Designing a nanobody against a Paenibacillus RNase H type-1 domain-containing protein

How can a binder hold a mostly helical surface where charged side chains lie among greasy ones? Covering nonpolar groups is generally rewarding, but stripping water from a charge is costly unless a partner takes its place. That is the problem posed by this site on an RNase H type-1 domain-containing protein from Paenibacillus. All structures and binding effects described here are computed, not measured.

The target, possibly one domain of the protein: MNLTKDKLIKKAFANPRFRQNIFNTGTCFLYCDYAGFAVQNNYGAACCFVYNREINVTAKKLIIEKDRGSNYGELLAILYSLEILTKSLSEHQPKIAVIYTDCSSISRILSRSYFQNQHDENCRDEILASLDHLNKSFPEVQVSIKYISKHKKNNYLHRIAHNAAREAASQHSGVE

The starting nanobody: EVQLVESGGGLVQAGGSLRLSCVASGIISSIATRAWYRQPPGNERDWVATIFVFMTEYADSVKGRFTVSRDNAKNTLYLQMNSLEPEDTATYYCWDLVREIWGQGTLVTVSS

Co-folded model of the target and the binder:
């Protein structure tokens, strides 16, 4: 059913693939996710930040006046993770940073020139500008955004972000 | 085309408060990363604060005294400056991350 954060962390440590990522000191991993409940007008984003034996989960309730689709929410989650990464890089600089997203069309969205949805375009432009800023500010760090492959339910680190986004979506708008 | 216009600068005594505004004109998203910089007389431009889409960061010299906020309905970014010191004297500039544009600046003078 719904595993607790602690149980998911234990499962990630027990799985060699995820344990390798957790213990990596040259690469940090950011698993992001978005949760949207349009009927309740509840939206949230979360980031599971994995670096140097630590798993740090943050989440934020999103204020969206009306449902703008899952792509917009996933782009906001990516942008949220980029801001967390920007703050982290001021203290510690791995050689590589990878943001994992559930947005299967992320590569197409980052490269396409036309959008019918202005909100998606604006968020994409912020993502590209953030990546450029990171490259200029931290040129020794290679940053990439990648789609999580199939079988996402077996990715315990992504599930931590998924659960955190759902929890944040249900919180009162408490800002700050 | 987007333009940034700062206002609210002026002369204030040490210990006082002042609120700066940066109005963005043109088609502006409610999700926009912007920053405040300042240029003391005869010096280079120094970073003051950045309001990201989700987070806000401050230079150590202004933490606890300055607060950035935004009003999306007015396309306006604010810098609330409290407990002002003579060292805060500078021309304050607004900057937009995506467009890499600056405003023309607003002068703040803090007298002792």
């Amino acid at each position: 059913m719904n595993l607790t954060k602690d149980k998911l962390i234990k499962k990630a440590f027990a799985n060699p693939r995820f344990r390798q990522n957790i213990f990596n000191t040259g690469t940090c991993f950011l698993y992001c996710d978005y949760a949207g409940f349009a009927v309740q007008n509840n939206y949230g984003a979360a980031c599971c930040f994995v670096y140097n034996r630590e798993i740090n989960v943050t989440a934020k309730k999103l204020i969206i006046e009306k449902d703008r689709g899952s792509n917009y929410g996933e782009l906001l989650a990516i942008l949220y993770s980029l801001e967390i990464l920007t703050k982290s890089l001021s203290e510690h600089q791995p050689k590589i940073a990878v943001i994992y997203t559930d947005c299967s069309s992320i590569s197409r969205i980052l490269s396409r020139s036309y959008f019918q949805n202005q909100h998606d375009e604006n968020c994409r432009d912020e993502i590209l500008a953030s990546l450029d800023h990171l490259n200029k500010s931290f040129p020794e760090v290679q940053v990439s955004i990648k789609y999580i492959s199939k079988h996402k339910k077996n990715n315990y680190l992504h599930r931590i972000a998924h659960n955190a986004a759902r929890e944040a979506a249900s919180q009162h708008s408490g800002v700050e | 085309e987007v333009q940034l216009v700062e206002s609210g600068g002026g002369l204030v005594q040490a210990g006082g408060s002042l609120r700066l505004s940066c109005v963005a004109s043109g088609i502006i998203s409610s999700i926009a990363t912007r920053a405040w910089y300042r240029q003391p007389p005869g010096n280079e431009r120094d970073w003051v604060a950045t309001i990201f889409v989700f987070m806000t960061e401050y230079a150590d010299s202004v933490k606890g005294r300055f607060t950035v906020s935004r009003d999306n309905a007015k396309n306006t970014l604010y810098l609330q400056m409290n407990s002002l010191e003579p060292e805060d004297t500078a021309t304050y500039y607004c900057w937009d991350l995506v467009r890499e544009i600056w405003g023309q600046g607003t002068l703040v003078t803090v007298s002792s």

Numbering runs sequentially along each chain, without an antibody scheme. Every change is made in the binder's CDR regions and judged against the working design, the best so far.

1. Problem: What does E57L, in CDR2, do to the starting design? Solution: It is predicted to be strongly advantageous and enters the working design. Glutamate only grazes target K87, whereas leucine rests against it. A branched, methyl-bearing side chain may suit this spot better than a long polar one, though the contact need not be the whole cause.

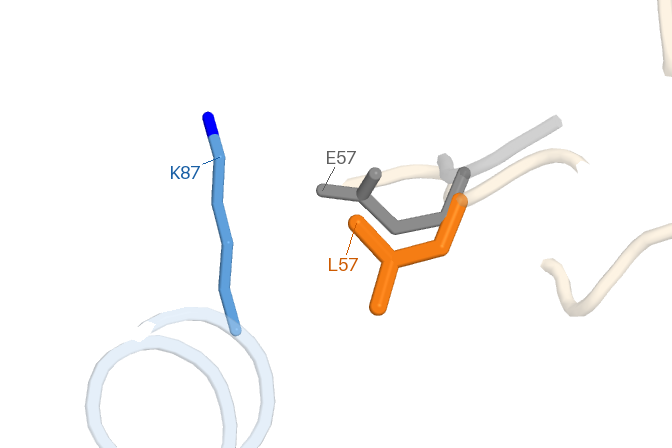
E57L beside target K87, with the old side chain gray, the new one orange and the target's residues blue. These views use one predicted model apiece and draw its polar contacts as dashes; a bond that most other predictions lack is treated as absent in the text.

2. Problem: How does S30E, which puts an acid in CDR1, fare? Solution: It is predicted to be tolerated, without gain, so serine stays. A hydrogen bond to target R68 becomes a salt bridge. Perhaps the cost of dehydrating the charges cancels their attraction.

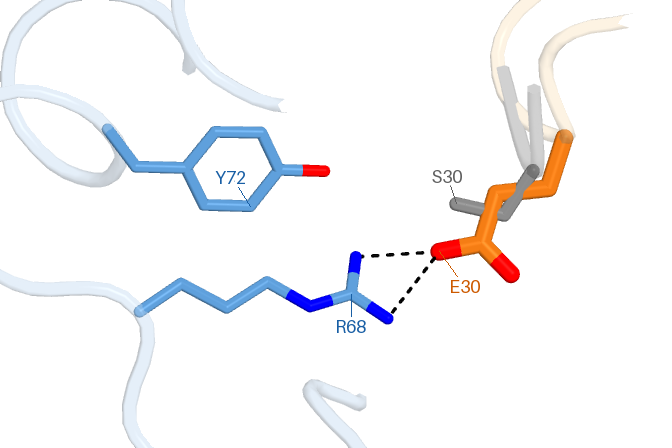
S30E with target R68 and Y72.

3. Problem: What follows from L57T, a smaller branched residue in CDR2? Solution: The calculation finds it harmless but no better, and leucine remains. Threonine has no lasting contact with target K87, and binder V53 and F54 lose touch with target L79. Contact between position 57 and K87 thus appears dispensable.

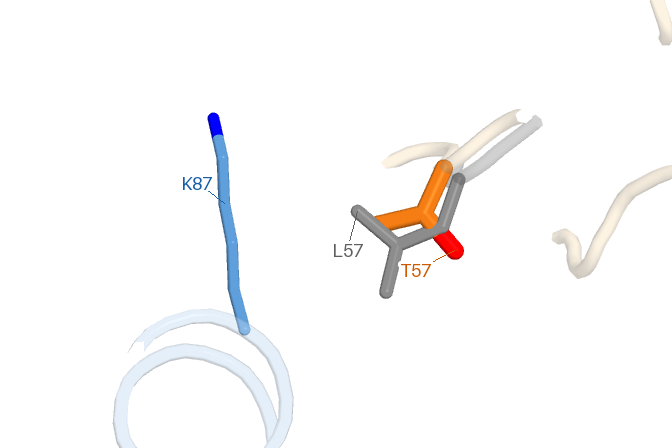
L57T near target K87.

4. Problem: Does R99K, exchanging one positive residue for another in CDR3, matter? Solution: It is favored by the calculation and carried forward. Neither side chain touches the target consistently, so the contacts do not explain the gain.

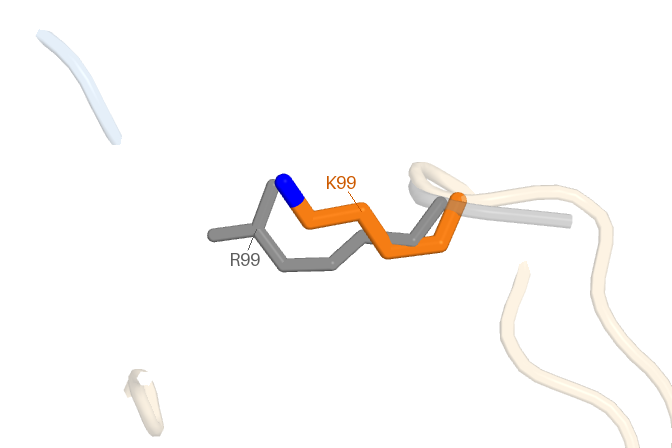
R99K, with no target residue near enough to draw.

5. Problem: What if L57G removes this CDR2 side chain altogether? Solution: The change is predicted to be harmful and is dropped. Glycine scarcely reaches target K87, against which leucine lies, although binder T56 gains a backbone hydrogen bond to that lysine. Lost nonpolar bulk or a looser backbone may outweigh the new bond.

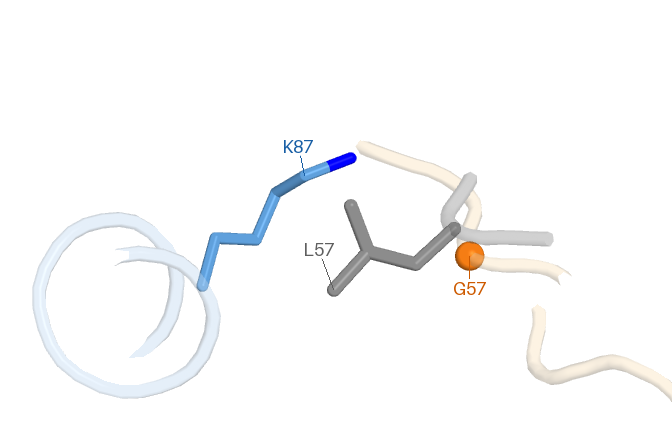
L57G alongside target K87.

6. Problem: What comes of adding a ring to CDR1 with S29Y? Solution: The predicted effect is neutral, and serine is kept. Serine touches target N122, while tyrosine reaches both N122 and Q118. Covering more of this polar surface seems to earn little.

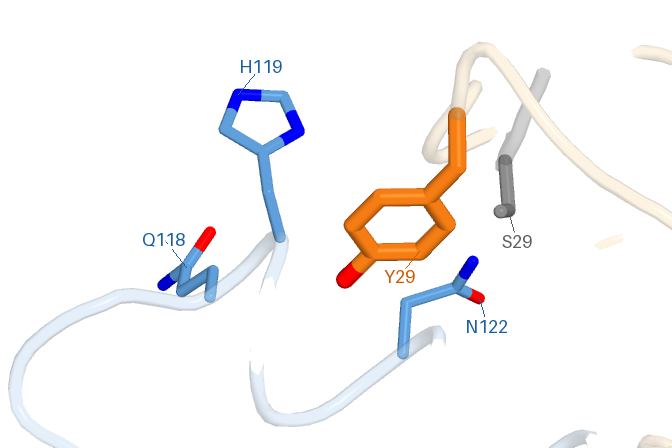
S29Y with target Q118, H119 and N122.

7. Problem: T33S takes a methyl group from CDR1; with what result? Solution: The calculation disfavors it, so threonine stays. Both residues hydrogen-bond to target E126 through backbone and side chain, but with serine, binder L97 loses contact with target A129 and H133. The methyl may help position CDR3 against the helix.

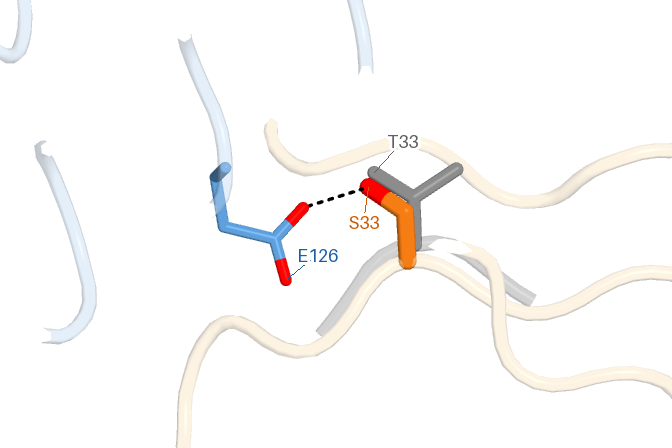
T33S facing target E126.

8. Problem: How does the design respond to M55W in CDR2? Solution: This step is predicted to be severely damaging, and methionine is retained. Methionine lies against target E83 and I84 and makes a backbone hydrogen bond to E83. Tryptophan also touches target Y80 and K87, but that bond is gone. Its rigid bulk plausibly displaces the backbone, at a cost that wider contact cannot repay.

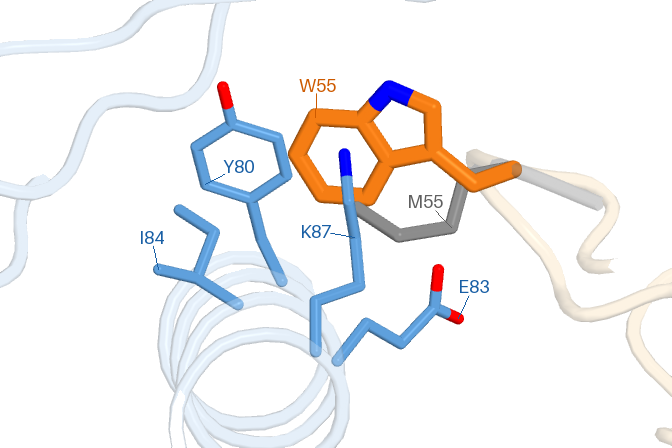
M55W among target Y80, E83, I84 and K87.

9. Problem: What happens when V98P places proline in CDR3? Solution: The predicted effect is harmful, so valine remains. Valine nestles against target D125, E126 and A129, while proline merely brushes the last two. Binder I31 also loses contact with target E126. Proline's constrained ring probably spoils the local fit.

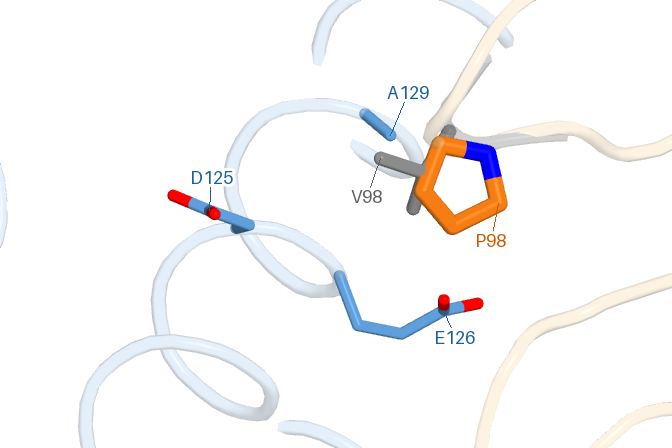
V98P with target D125, E126 and A129.

10. Problem: Where does L57Q, an uncharged polar option in CDR2, lead? Solution: It is disfavored by the calculation and set aside. Leucine's contact with target K87 dwindles to a glancing one. Since glutamine and glutamate both trail leucine while threonine keeps pace, compact branching may matter more than simply removing a charge.

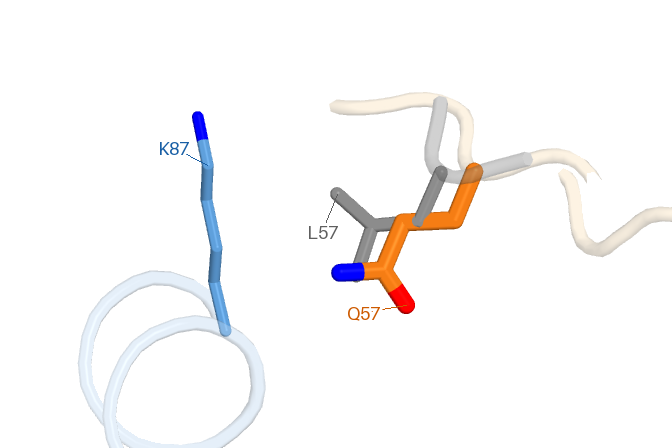
L57Q next to target K87.

11. Problem: What about V98M, which lengthens a CDR3 side chain? Solution: It is predicted to be damaging, leaving the working design unchanged. Methionine keeps valine's contacts with target D125 and A129 but loses E126. Taken with proline, this suggests that valine's shape counts, beyond its being nonpolar.

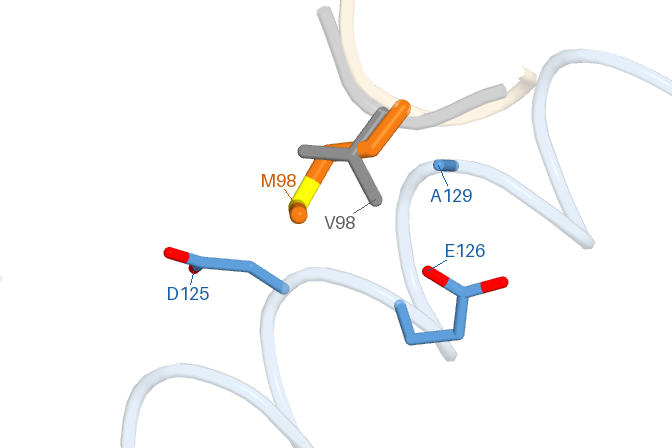
V98M beside target D125, E126 and A129.

12. Problem: How does I31P work out in CDR1? Solution: The calculation disfavors the change, and isoleucine stays. Contacts with target N122, C123 and E126 give way to one with target Y72. Binder I28 picks up target Q118, but binder S29 loses target N122. Proline seems to rearrange the loop without replacing isoleucine's fit against the helix.

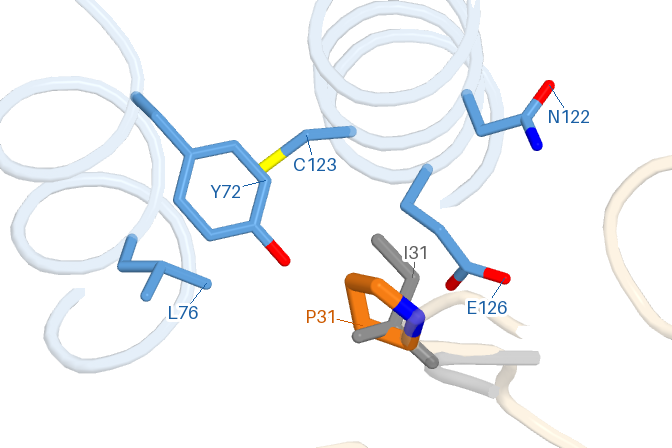
I31P amid target Y72, L76, N122, C123 and E126.

13. Problem: What is the effect of F54R, trading a CDR2 ring for a charge? Solution: It is predicted to be very harmful and is discarded. Phenylalanine sits among target K60, L62, L76, L79, Y80 and E83, with a backbone hydrogen bond to E83. The arginine variant cannot be placed reliably, so its contacts are unknown. A likely difficulty is burying a charge in a largely hydrophobic pocket.

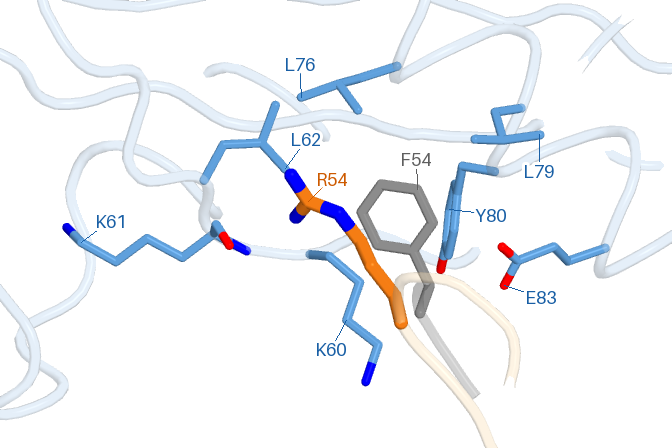
F54R overlaid on the working design's pose, with target K60, L62, L76, L79, Y80 and E83.

14. Problem: What does reversing a CDR3 charge with E100K bring? Solution: It is predicted to be helpful and joins the working design. Glutamate lies near the similarly charged target D132, whereas lysine forms a salt bridge with it. The lysine is also close to positive target K136, but the exchange at D132 apparently counts for more.

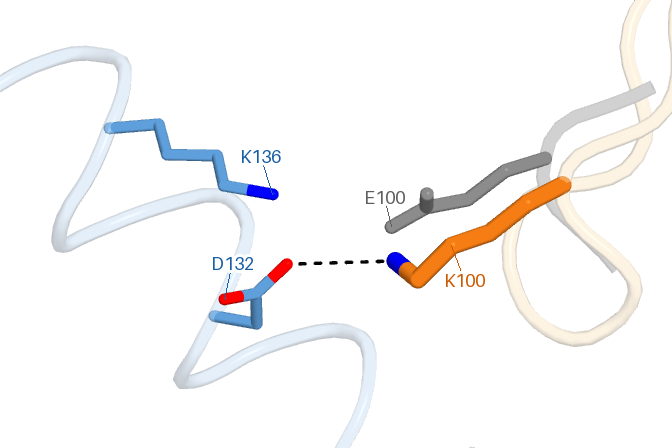
E100K with target D132 and K136.

15. Problem: And L97K, another lysine in CDR3? Solution: The calculation strongly disfavors it, so leucine is kept. Leucine leans on target A129 and H133. With lysine, the binder adopts a different pose, in which that residue hydrogen-bonds to target N122 and lies against target D125, forming a salt bridge. These polar links presumably cannot replace the original nonpolar fit.

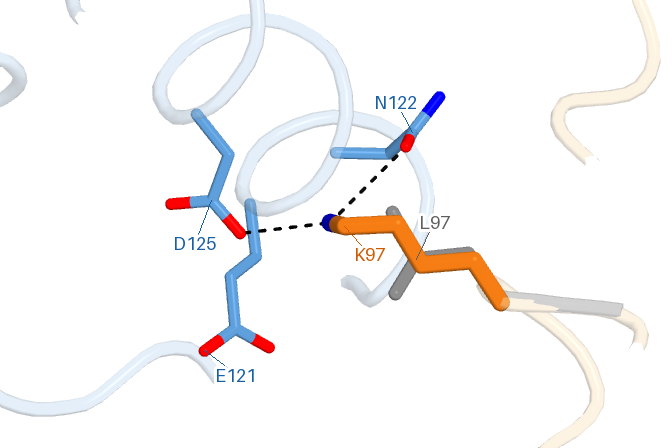
L97K with target E121, N122 and D125, the old binder overlaid on the variant's pose.

16. Problem: What results when I31R brings a long, charged side chain into CDR1? Solution: The change is predicted to be damaging and is not adopted. Isoleucine touches target C123 and E126. Arginine instead meets target L76 and hydrogen-bonds to target Y72 and the backbone of target I63. Binder F54 gains target L79, while binder F52 loses target T86. As with proline, leaving C123 and E126 may be the cost.

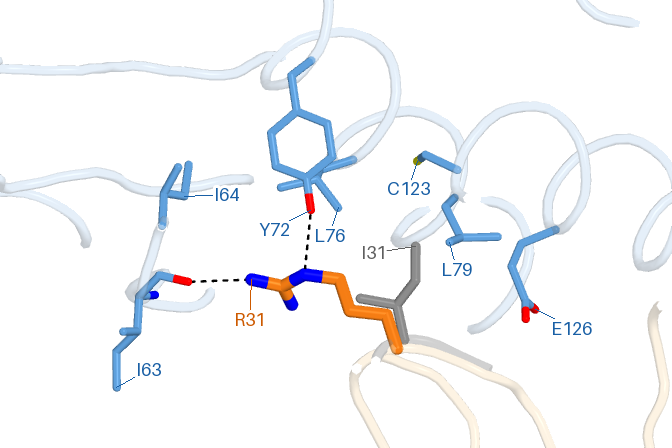
I31R with target I63, Y72, L76, L79, C123 and E126.

The best design overall carries E57L, R99K and E100K. The calculation favors it by a wide margin over the start, and its interface is modelled with confidence.

Its sequence: EVQLVESGGGLVQAGGSLRLSCVASGIISSIATRAWYRQPPGNERDWVATIFVFMTLYADSVKGRFTVSRDNAKNTLYLQMNSLEPEDTATYYCWDLVKKIWGQGTLVTVSS

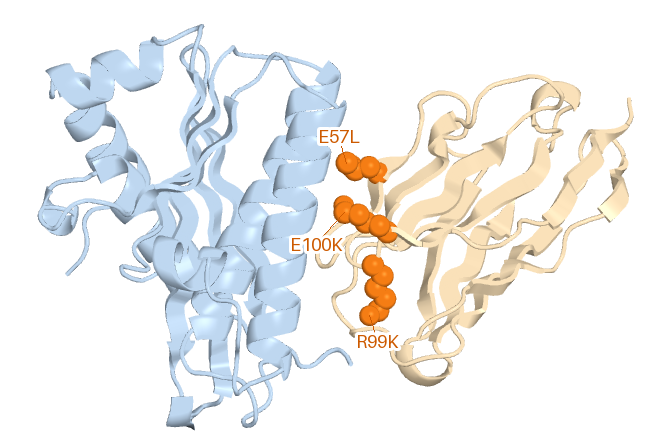
The whole final complex, with the target pale blue, the binder pale orange and side chains that differ from the start as orange spheres.

What, then, does this target want? The predictions favor a hydrophobic center built on CDR2. Binder F54 sets its ring among target L62, L76 and Y80, flanked by the binder's F52, V53 and flexible M55, while the backbone of binder residues 53 to 55 hydrogen-bonds to target E83. Along the other helix, they favor aliphatic, branched binder residues: I31 against target C123 and E126, L97 against target A129 and H133, and V98 against target D125, E126 and A129. Binder T33 bonds to target E126 and is preferred with its methyl intact.

Elsewhere on the binder, the predictions favor leucine or threonine at 57, lysine at 100 opposite target D132, and lysine over arginine at 99, for reasons the contacts leave open. Positions 29 and 30 accept the changes tried without benefit. The calculation argues against positive charge at 31, 54 or 97, proline at 31 or 98, tryptophan at 55, methionine at 98, and glycine or a long polar side chain at 57. In these predictions, new contacts do not pay when they displace the close fit at the heart of the interface.